# Nanobody design against N-acylglucosamine-6-phosphate 2-epimerase

Target, N-acylglucosamine-6-phosphate 2-epimerase from Bacillales: METTLNKMLLCEKMSIIASLPENRIDLAQAAIDAGVDGLKFHINVSHRASGNEFKDVAYYLEMFGEVRRKFSGPIGLVIGDEIEKVLGTNTKQLKELGFNYYSLYAKDIGSKMLLQNDLERTVAVNDKFCIEKVRMIESFNIQAVELSIVKKEDYGSPLNFEDLITYKSYRDNTKLPLIVPSQKNLVPDDMVILQEIGINAVMLGAVTIGSTVESIFEKISRFTKK

Starting nanobody (numbered sequentially along the chain): QVQLVESGGGLVQAGGSLRLSCAASGFTLKDYNTHWYRQAPGKEREWVAAIIPNNDHTHYADSVKGRFTISRDNAKNTVYLQMNSLKPEDTAVYYCNVFKYRGGFIVADYWGQGTQVTVSS

A model of the two together, with the target as the first chain:
Amino acid sequence: METTLNKMLLCEKMSIIASLPENRIDLAQAAIDAGVDGLKFHINVSHRASGNEFKDVAYYLEMFGEVRRKFSGPIGLVIGDEIEKVLGTNTKQLKELGFNYYSLYAKDIGSKMLLQNDLERTVAVNDKFCIEKVRMIESFNIQAVELSIVKKEDYGSPLNFEDLITYKSYRDNTKLPLIVPSQKNLVPDDMVILQEIGINAVMLGAVTIGSTVESIFEKISRFTKK
Amino acid sequence: QVQLVESGGGLVQAGGSLRLSCAASGFTLKDYNTHWYRQAPGKEREWVAAIIPNNDHTHYADSVKGRFTISRDNAKNTVYLQMNSLKPEDTAVYYCNVFKYRGGFIVADYWGQGTQVTVSS
Repeated sequence: METTLNKMLLCEKMSIIASLPENRIDLAQAAIDAGVDGLKFHINVSHRASGNEFKDVAYYLEMFGEVRRKFSGPIGLVIGDEIEKVLGTNTKQLKELGFNYYSLYAKDIGSKMLLQNDLERTVAVNDKFCIEKVRMIESFNIQAVELSIVKKEDYGSPLNFEDLITYKSYRDNTKLPLIVPSQKNLVPDDMVILQEIGINAVMLGAVTIGSTVESIFEKISRFTKK
Repeated sequence: QVQLVESGGGLVQAGGSLRLSCAASGFTLKDYNTHWYRQAPGKEREWVAAIIPNNDHTHYADSVKGRFTISRDNAKNTVYLQMNSLKPEDTAVYYCNVFKYRGGFIVADYWGQGTQVTVSS
């Protein structure tokens, strides 16, 4: 039975979400085999430095359909990397394709999208976001905040006490569920302290799980077995 | 009662083969994830291979891929690790781990006692 994003995040156990570096069935299957609670994919995202390119949803219909049939947890979607790419999105279509929520930075969510409630929503905040504003998000139909607050120069380094203080500050400034993405190189033991400070989920991306079938399976398995 | 018994370890020369067995009683292995781990003296335990219950997908650590094969015989309620082209670096105690996901939690996390594999040069 399919679980909503909200239901998953309110579970007593910290949730583990895989953010996949490519929209490929073999990578998704590896994450499913490793026991993730949720999946997140990307469309309409372009990365000049890496050369990775995510096309529109129509390119991936067969793959997304197969994943939905195989996976009972929530499936999220980054729907673009700038507001101009996002403004025309048919959220009813995305719901019909089996997505449960979309994920965007605050600057990329068009005001009209907040009137559409076909999907749940997460809002990502960056290192320049004013923490005092996080509680204002509670006035909108947003189901969780993604704490993408690590500076780029610190990507891939170990989780440290400064990170924990920052995450705790967000916890104390909102009642919304909080998701920590693996901008730092997270290890399974990090889940203990993250849960203790009130984080609801970790979102494991390429920094932590790599980009290959076996790396994704093995690295995620370390977290789901913890 | 639930039991998980490993066997098949031993002393073998480099280049040789062994087949490890992980036999279960008191539950049906078909419904469970089975992982093999190994631990050499003074080293951390490392993951070796896995077989997944619903689709029988197999996964291997890079260090053993192409040399080791994990399989399950449902009639005998046993998982095997066929180890070919053995190297001295494969010397370790091998552990079978069986577990199931339910509602996002690990349940029924069973470990065998281990079986020694020693590969001489």

All structures and binding outcomes here were predictions from a modeled and scored interface, not measurements.

## CDR3 and the target's C-terminal end

Round 1 made the nanobody edit I106L, which ranked far lower than the starting design. Ile106, in CDR3, had rested against target Lys225, but with leucine the complex could not be modeled reliably. The two side chains are the same size, which suggested a sensitivity to shape in this version of the loop.

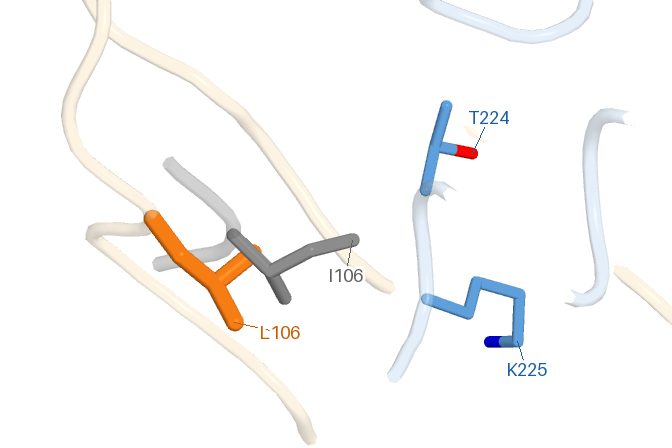
I106L laid onto the earlier design's pose, with the old side chain in gray, the new one in orange, and target Thr224 and Lys225 in blue. The close-ups each come from a single predicted structure, whose polar contacts are dashed; only those that persist from model to model count as bonds in the text.

In round 2, F99Y was predicted to be strongly deleterious. Phe99, also in CDR3, had likewise leaned on target Lys225, whose long carbon stem can support a ring. Adding a hydroxyl left no dependable binding pose, and so no new contacts to explain the loss.

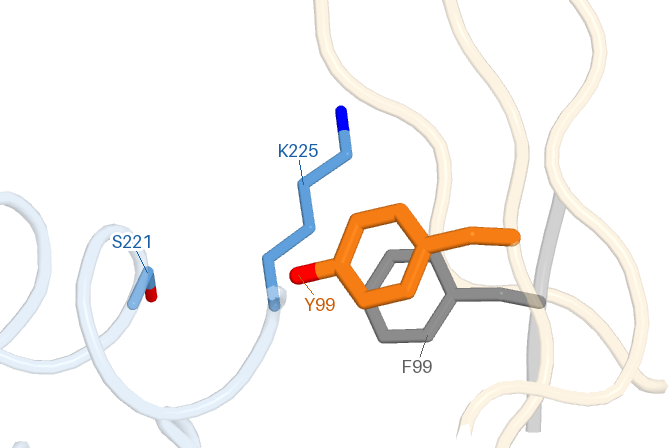
F99Y beside target Ser221 and Lys225.

Round 3 tried Y101S and came out far behind in the prediction. Tyr101 had lain against target Ala34, Gly35 and Thr224, hydrogen bonding to Thr224 and the Ala34 backbone. Serine keeps a hydroxyl but was probably too short to span these residues, and the nanobody's placement became uncertain.

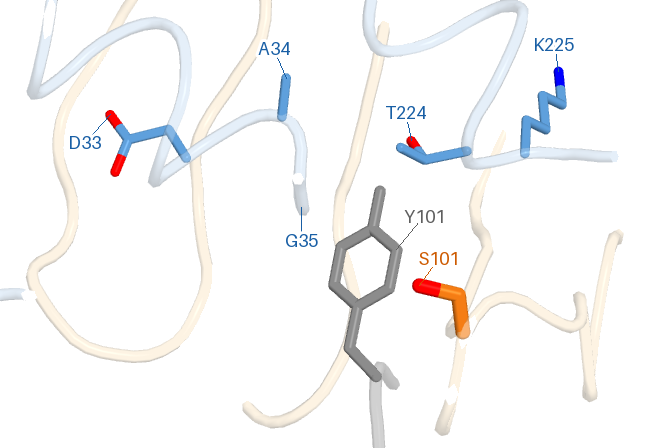
Y101S with target Asp33, Ala34, Gly35, Thr224 and Lys225.

## CDR2 at target Asp33 and CDR3 at target Lys225

The H57Y/I106E variant of round 4 was expected to be a much weaker binder than the start. His57, in CDR2, had touched target Gln29 and Asp33 and hydrogen bonded to the latter, while Ile106 had offered a nonpolar surface to target Lys225. Glutamate might seem a natural partner for that lysine, but no trustworthy pose emerged, and neither edit could be blamed alone.

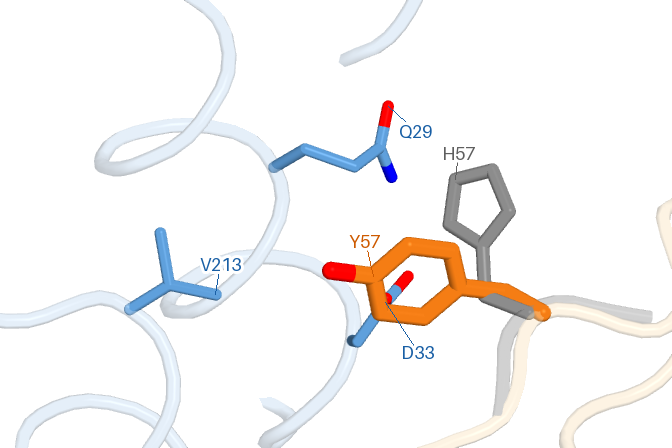
H57Y laid onto the earlier design's pose, near target Gln29, Asp33 and Val213.

Round 5 made I106V, which ranked higher and became the best design so far. Valine sat against target Lys225 just as isoleucine had, so the contacts did not explain the gain. Unlike leucine, valine keeps isoleucine's branch next to the backbone, which may have suited the loop while Phe99 and Tyr101 were present.

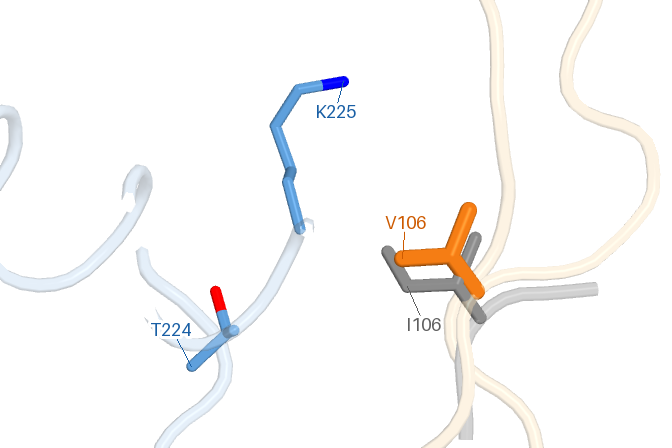
I106V beside target Thr224 and Lys225.

H57R, in round 6, was predicted to be beneficial and was carried forward with Val106. Arginine kept the contacts with target Gln29 and Asp33 and replaced the hydrogen bond to Asp33 with a salt bridge. Nearby, binder His59 settled against Asp33 but lost its hydrogen bond to target Glu214. The new charge pair plausibly outweighed both that loss and the arginine's closeness to the positively charged target Lys70.

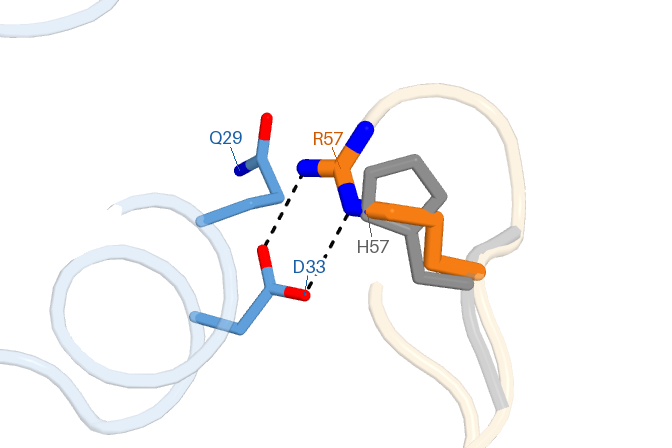
H57R with target Gln29 and Asp33.

## CDR3 between target Lys13 and Lys225

Round 7 combined N97I/G104D and was far inferior by the score. Asn97 had hydrogen bonded to target Lys225, and the Gly104 backbone to target Lys13, but neither replacement kept a consistent contact. Binder Tyr101 also lost its hold on target Ala34 and Gly35, while binder Asn33 picked up contacts with target Asp33 and Lys226. Isoleucine's side chain cannot hydrogen bond, and aspartate allows fewer backbone shapes than glycine, so either edit could have displaced the loop.

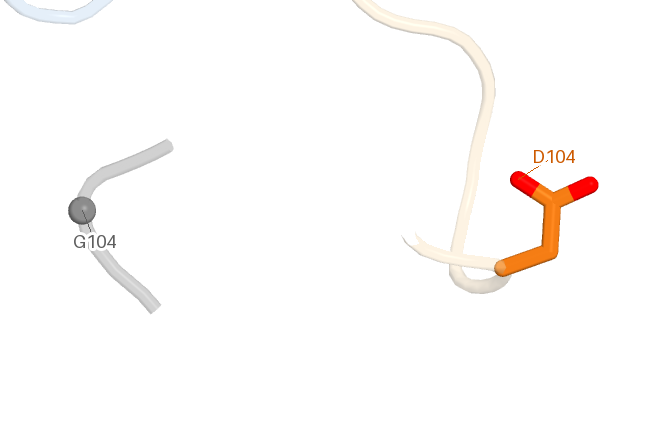
G104D with the old binder laid onto the new pose, and no target residue close enough to be drawn.

In round 8, K30R/F99Y/F105Y ranked lower than the best design so far. Position 30, in CDR1, made no lasting contact as lysine or arginine. Tyr99 and Tyr105 met target Lys225 and Lys13, respectively, as the phenylalanines had. Binder His59 regained its hydrogen bond to target Glu214, but binder Tyr101 no longer packed against target Ala34, a possible cost that this round could not assign to any one edit.

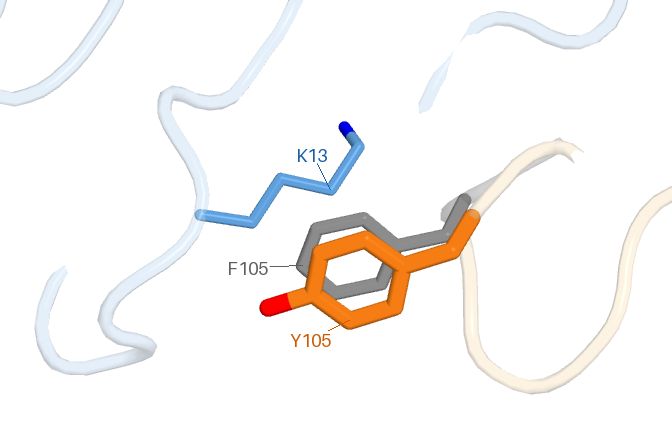
F105Y beside target Lys13.

Round 9 introduced R57S/Y101L/V106I, predicted to be strongly deleterious. The edits removed the arginine that paired with target Asp33, took away the tyrosine that hydrogen bonded to target Ala34 and Thr224, and restored isoleucine at the position facing target Lys225. No reliable complex formed in the model. Giving up both earlier gains was a plausible cause, and the effect of Leu101 could not be separated out.

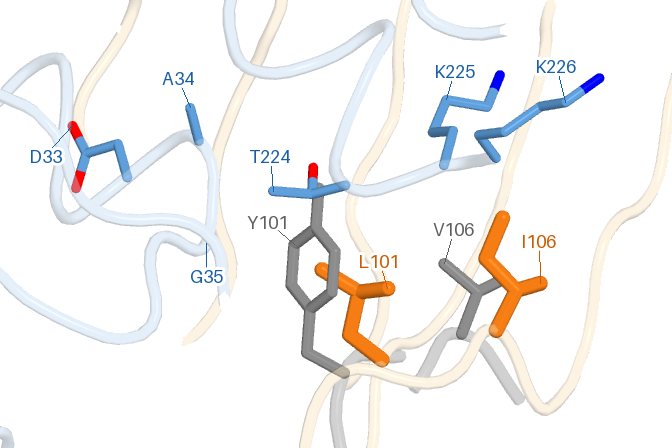
Y101L/V106I with target Asp33 to Gly35 and Thr224 to Lys226.

Round 10 applied F99Y alone, now alongside Arg57 and Val106, and came out behind in the prediction. The ring stayed on target Lys225. As in round 8, binder His59 recovered its hydrogen bond to target Glu214 and binder Tyr101 lost its packing against target Ala34. The repeat suggested that Tyr99 disturbed Tyr101, which could also have accounted for round 8.

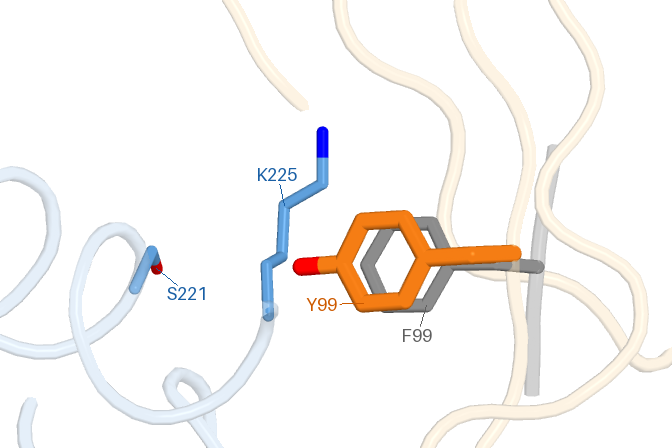
F99Y with target Ser221 and Lys225.

The F99Y/Y101L/V106L variant of round 11 was expected to be a stronger binder, and it became the best design so far. Tyr99 remained against target Lys225, which Leu106 only grazed. Leu101 touched target Thr224 but gave up the tyrosine's hydrogen bonds and its reach to target Ala34 and Gly35. Binder Asp109 gained a salt bridge to Lys225, and binder His59 gained packing and a hydrogen bond with target Glu214, while the backbone bond from binder Gly104 to target Lys13 disappeared.

Each of these new residues had previously appeared only in lower-ranked designs. The smaller Leu101 may have made room for Tyr99 and let the loop settle differently, but the credit belonged to the combination.

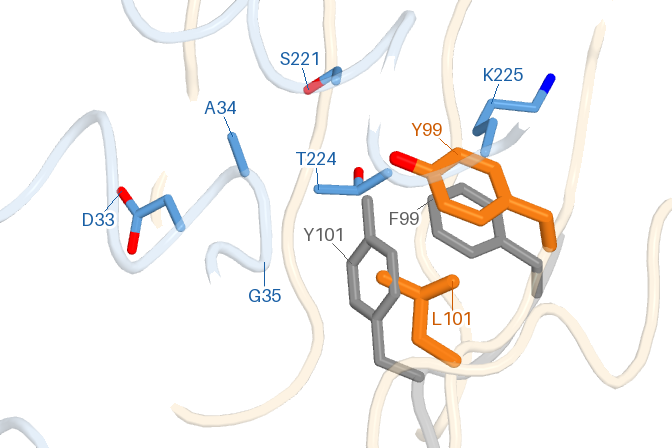
Y101L/F99Y with target Asp33 to Gly35, Ser221, Thr224 and Lys225.

## CDR2 between the target helices

Round 12 made H59Y/F105Y, which was superior by the score, and both edits were kept. Like histidine, Tyr59 lay against target Ala30, Asp33, Glu214 and Phe217 and hydrogen bonded to Asp33. It also reached target Val213, although the hydrogen bond to Glu214 was lost. Tyr105 stayed on target Lys13, and binder Asp109 lost its salt bridge to target Lys225. Broader packing by Tyr59 was a likely source of the gain, but the edits were not separated in this design.

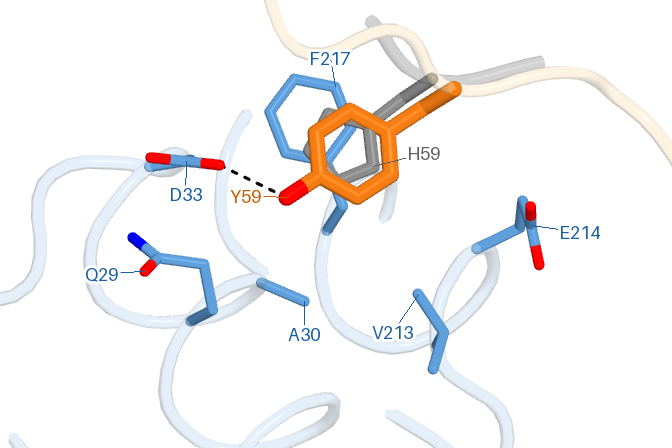
H59Y among target Gln29, Ala30, Asp33, Val213, Glu214 and Phe217.

Y59L, in round 13, ranked far lower. Leucine retained contact with target Val213, Glu214 and Phe217 on one helix, but lost Ala30 and Asp33 on the other, including the hydrogen bond. This implied that nonpolar bulk was not enough and that the position needed to bridge both helices.

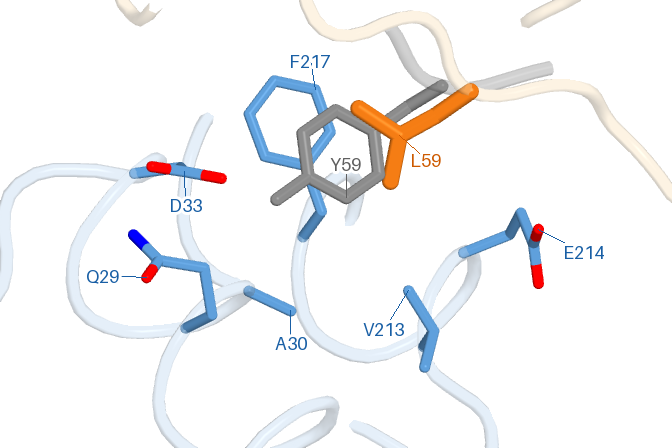
Y59L among target Gln29, Ala30, Asp33, Val213, Glu214 and Phe217.

Round 14 tried Y59E, which came out far behind in the prediction. The ring that had spanned the helices was gone, and the nanobody could no longer be placed with confidence. Glutamate would have put a negative charge near target Asp33 and Glu214, so repulsion probably added to the lost packing.

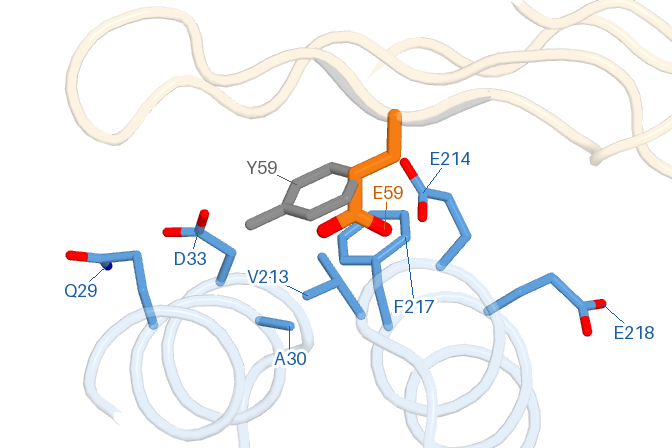
Y59E laid onto the earlier design's pose, near target Ala30, Asp33, Val213, Glu214, Phe217 and Glu218.

## The whole interface

The best design overall came from round 12 and carried H57R/H59Y/F99Y/Y101L/F105Y/I106L relative to the start. It ranked far higher than the starting nanobody, and its interface was predicted with confidence.

Final nanobody: QVQLVESGGGLVQAGGSLRLSCAASGFTLKDYNTHWYRQAPGKEREWVAAIIPNNDRTYYADSVKGRFTISRDNAKNTVYLQMNSLKPEDTAVYYCNVYKLRGGYLVADYWGQGTQVTVSS

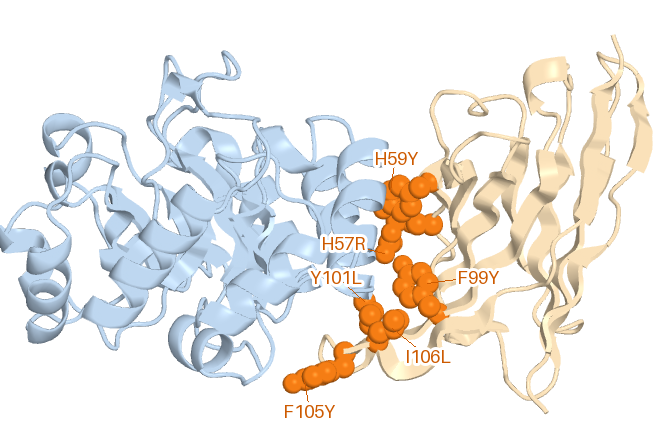
The final complex, with the target in pale blue, the binder in pale orange, and side chains that differ from the start as orange spheres.

The predictions favored a binder anchored around target Asp33 and Phe217. Binder position 57 did best with a positively charged arginine paired to Asp33, and position 59 with a hydrogen-bonding ring that spanned both helices. Binder His35, Trp47, Ala50 and Ile52 also gathered around Phe217, and binder Lys65 formed a salt bridge with target Glu214, though none of these was edited.

In CDR3, the predictions favored aromatic or aliphatic packing: Tyr99 and Leu106 on target Lys225, Leu101 on target Thr224, and Tyr105 on target Lys13, with binder Asn97 supplying a hydrogen bond to Lys225. Positions 99, 101 and 106 were best treated as a unit, since Tyr99 and Leu106 each ranked lower when introduced alone.

The predictions disfavored leucine or glutamate at binder position 59 and serine at 101. Designs with an acidic residue at 104 or 106 also ranked far lower despite the nearby target lysines, although each carried another edit that may have been responsible.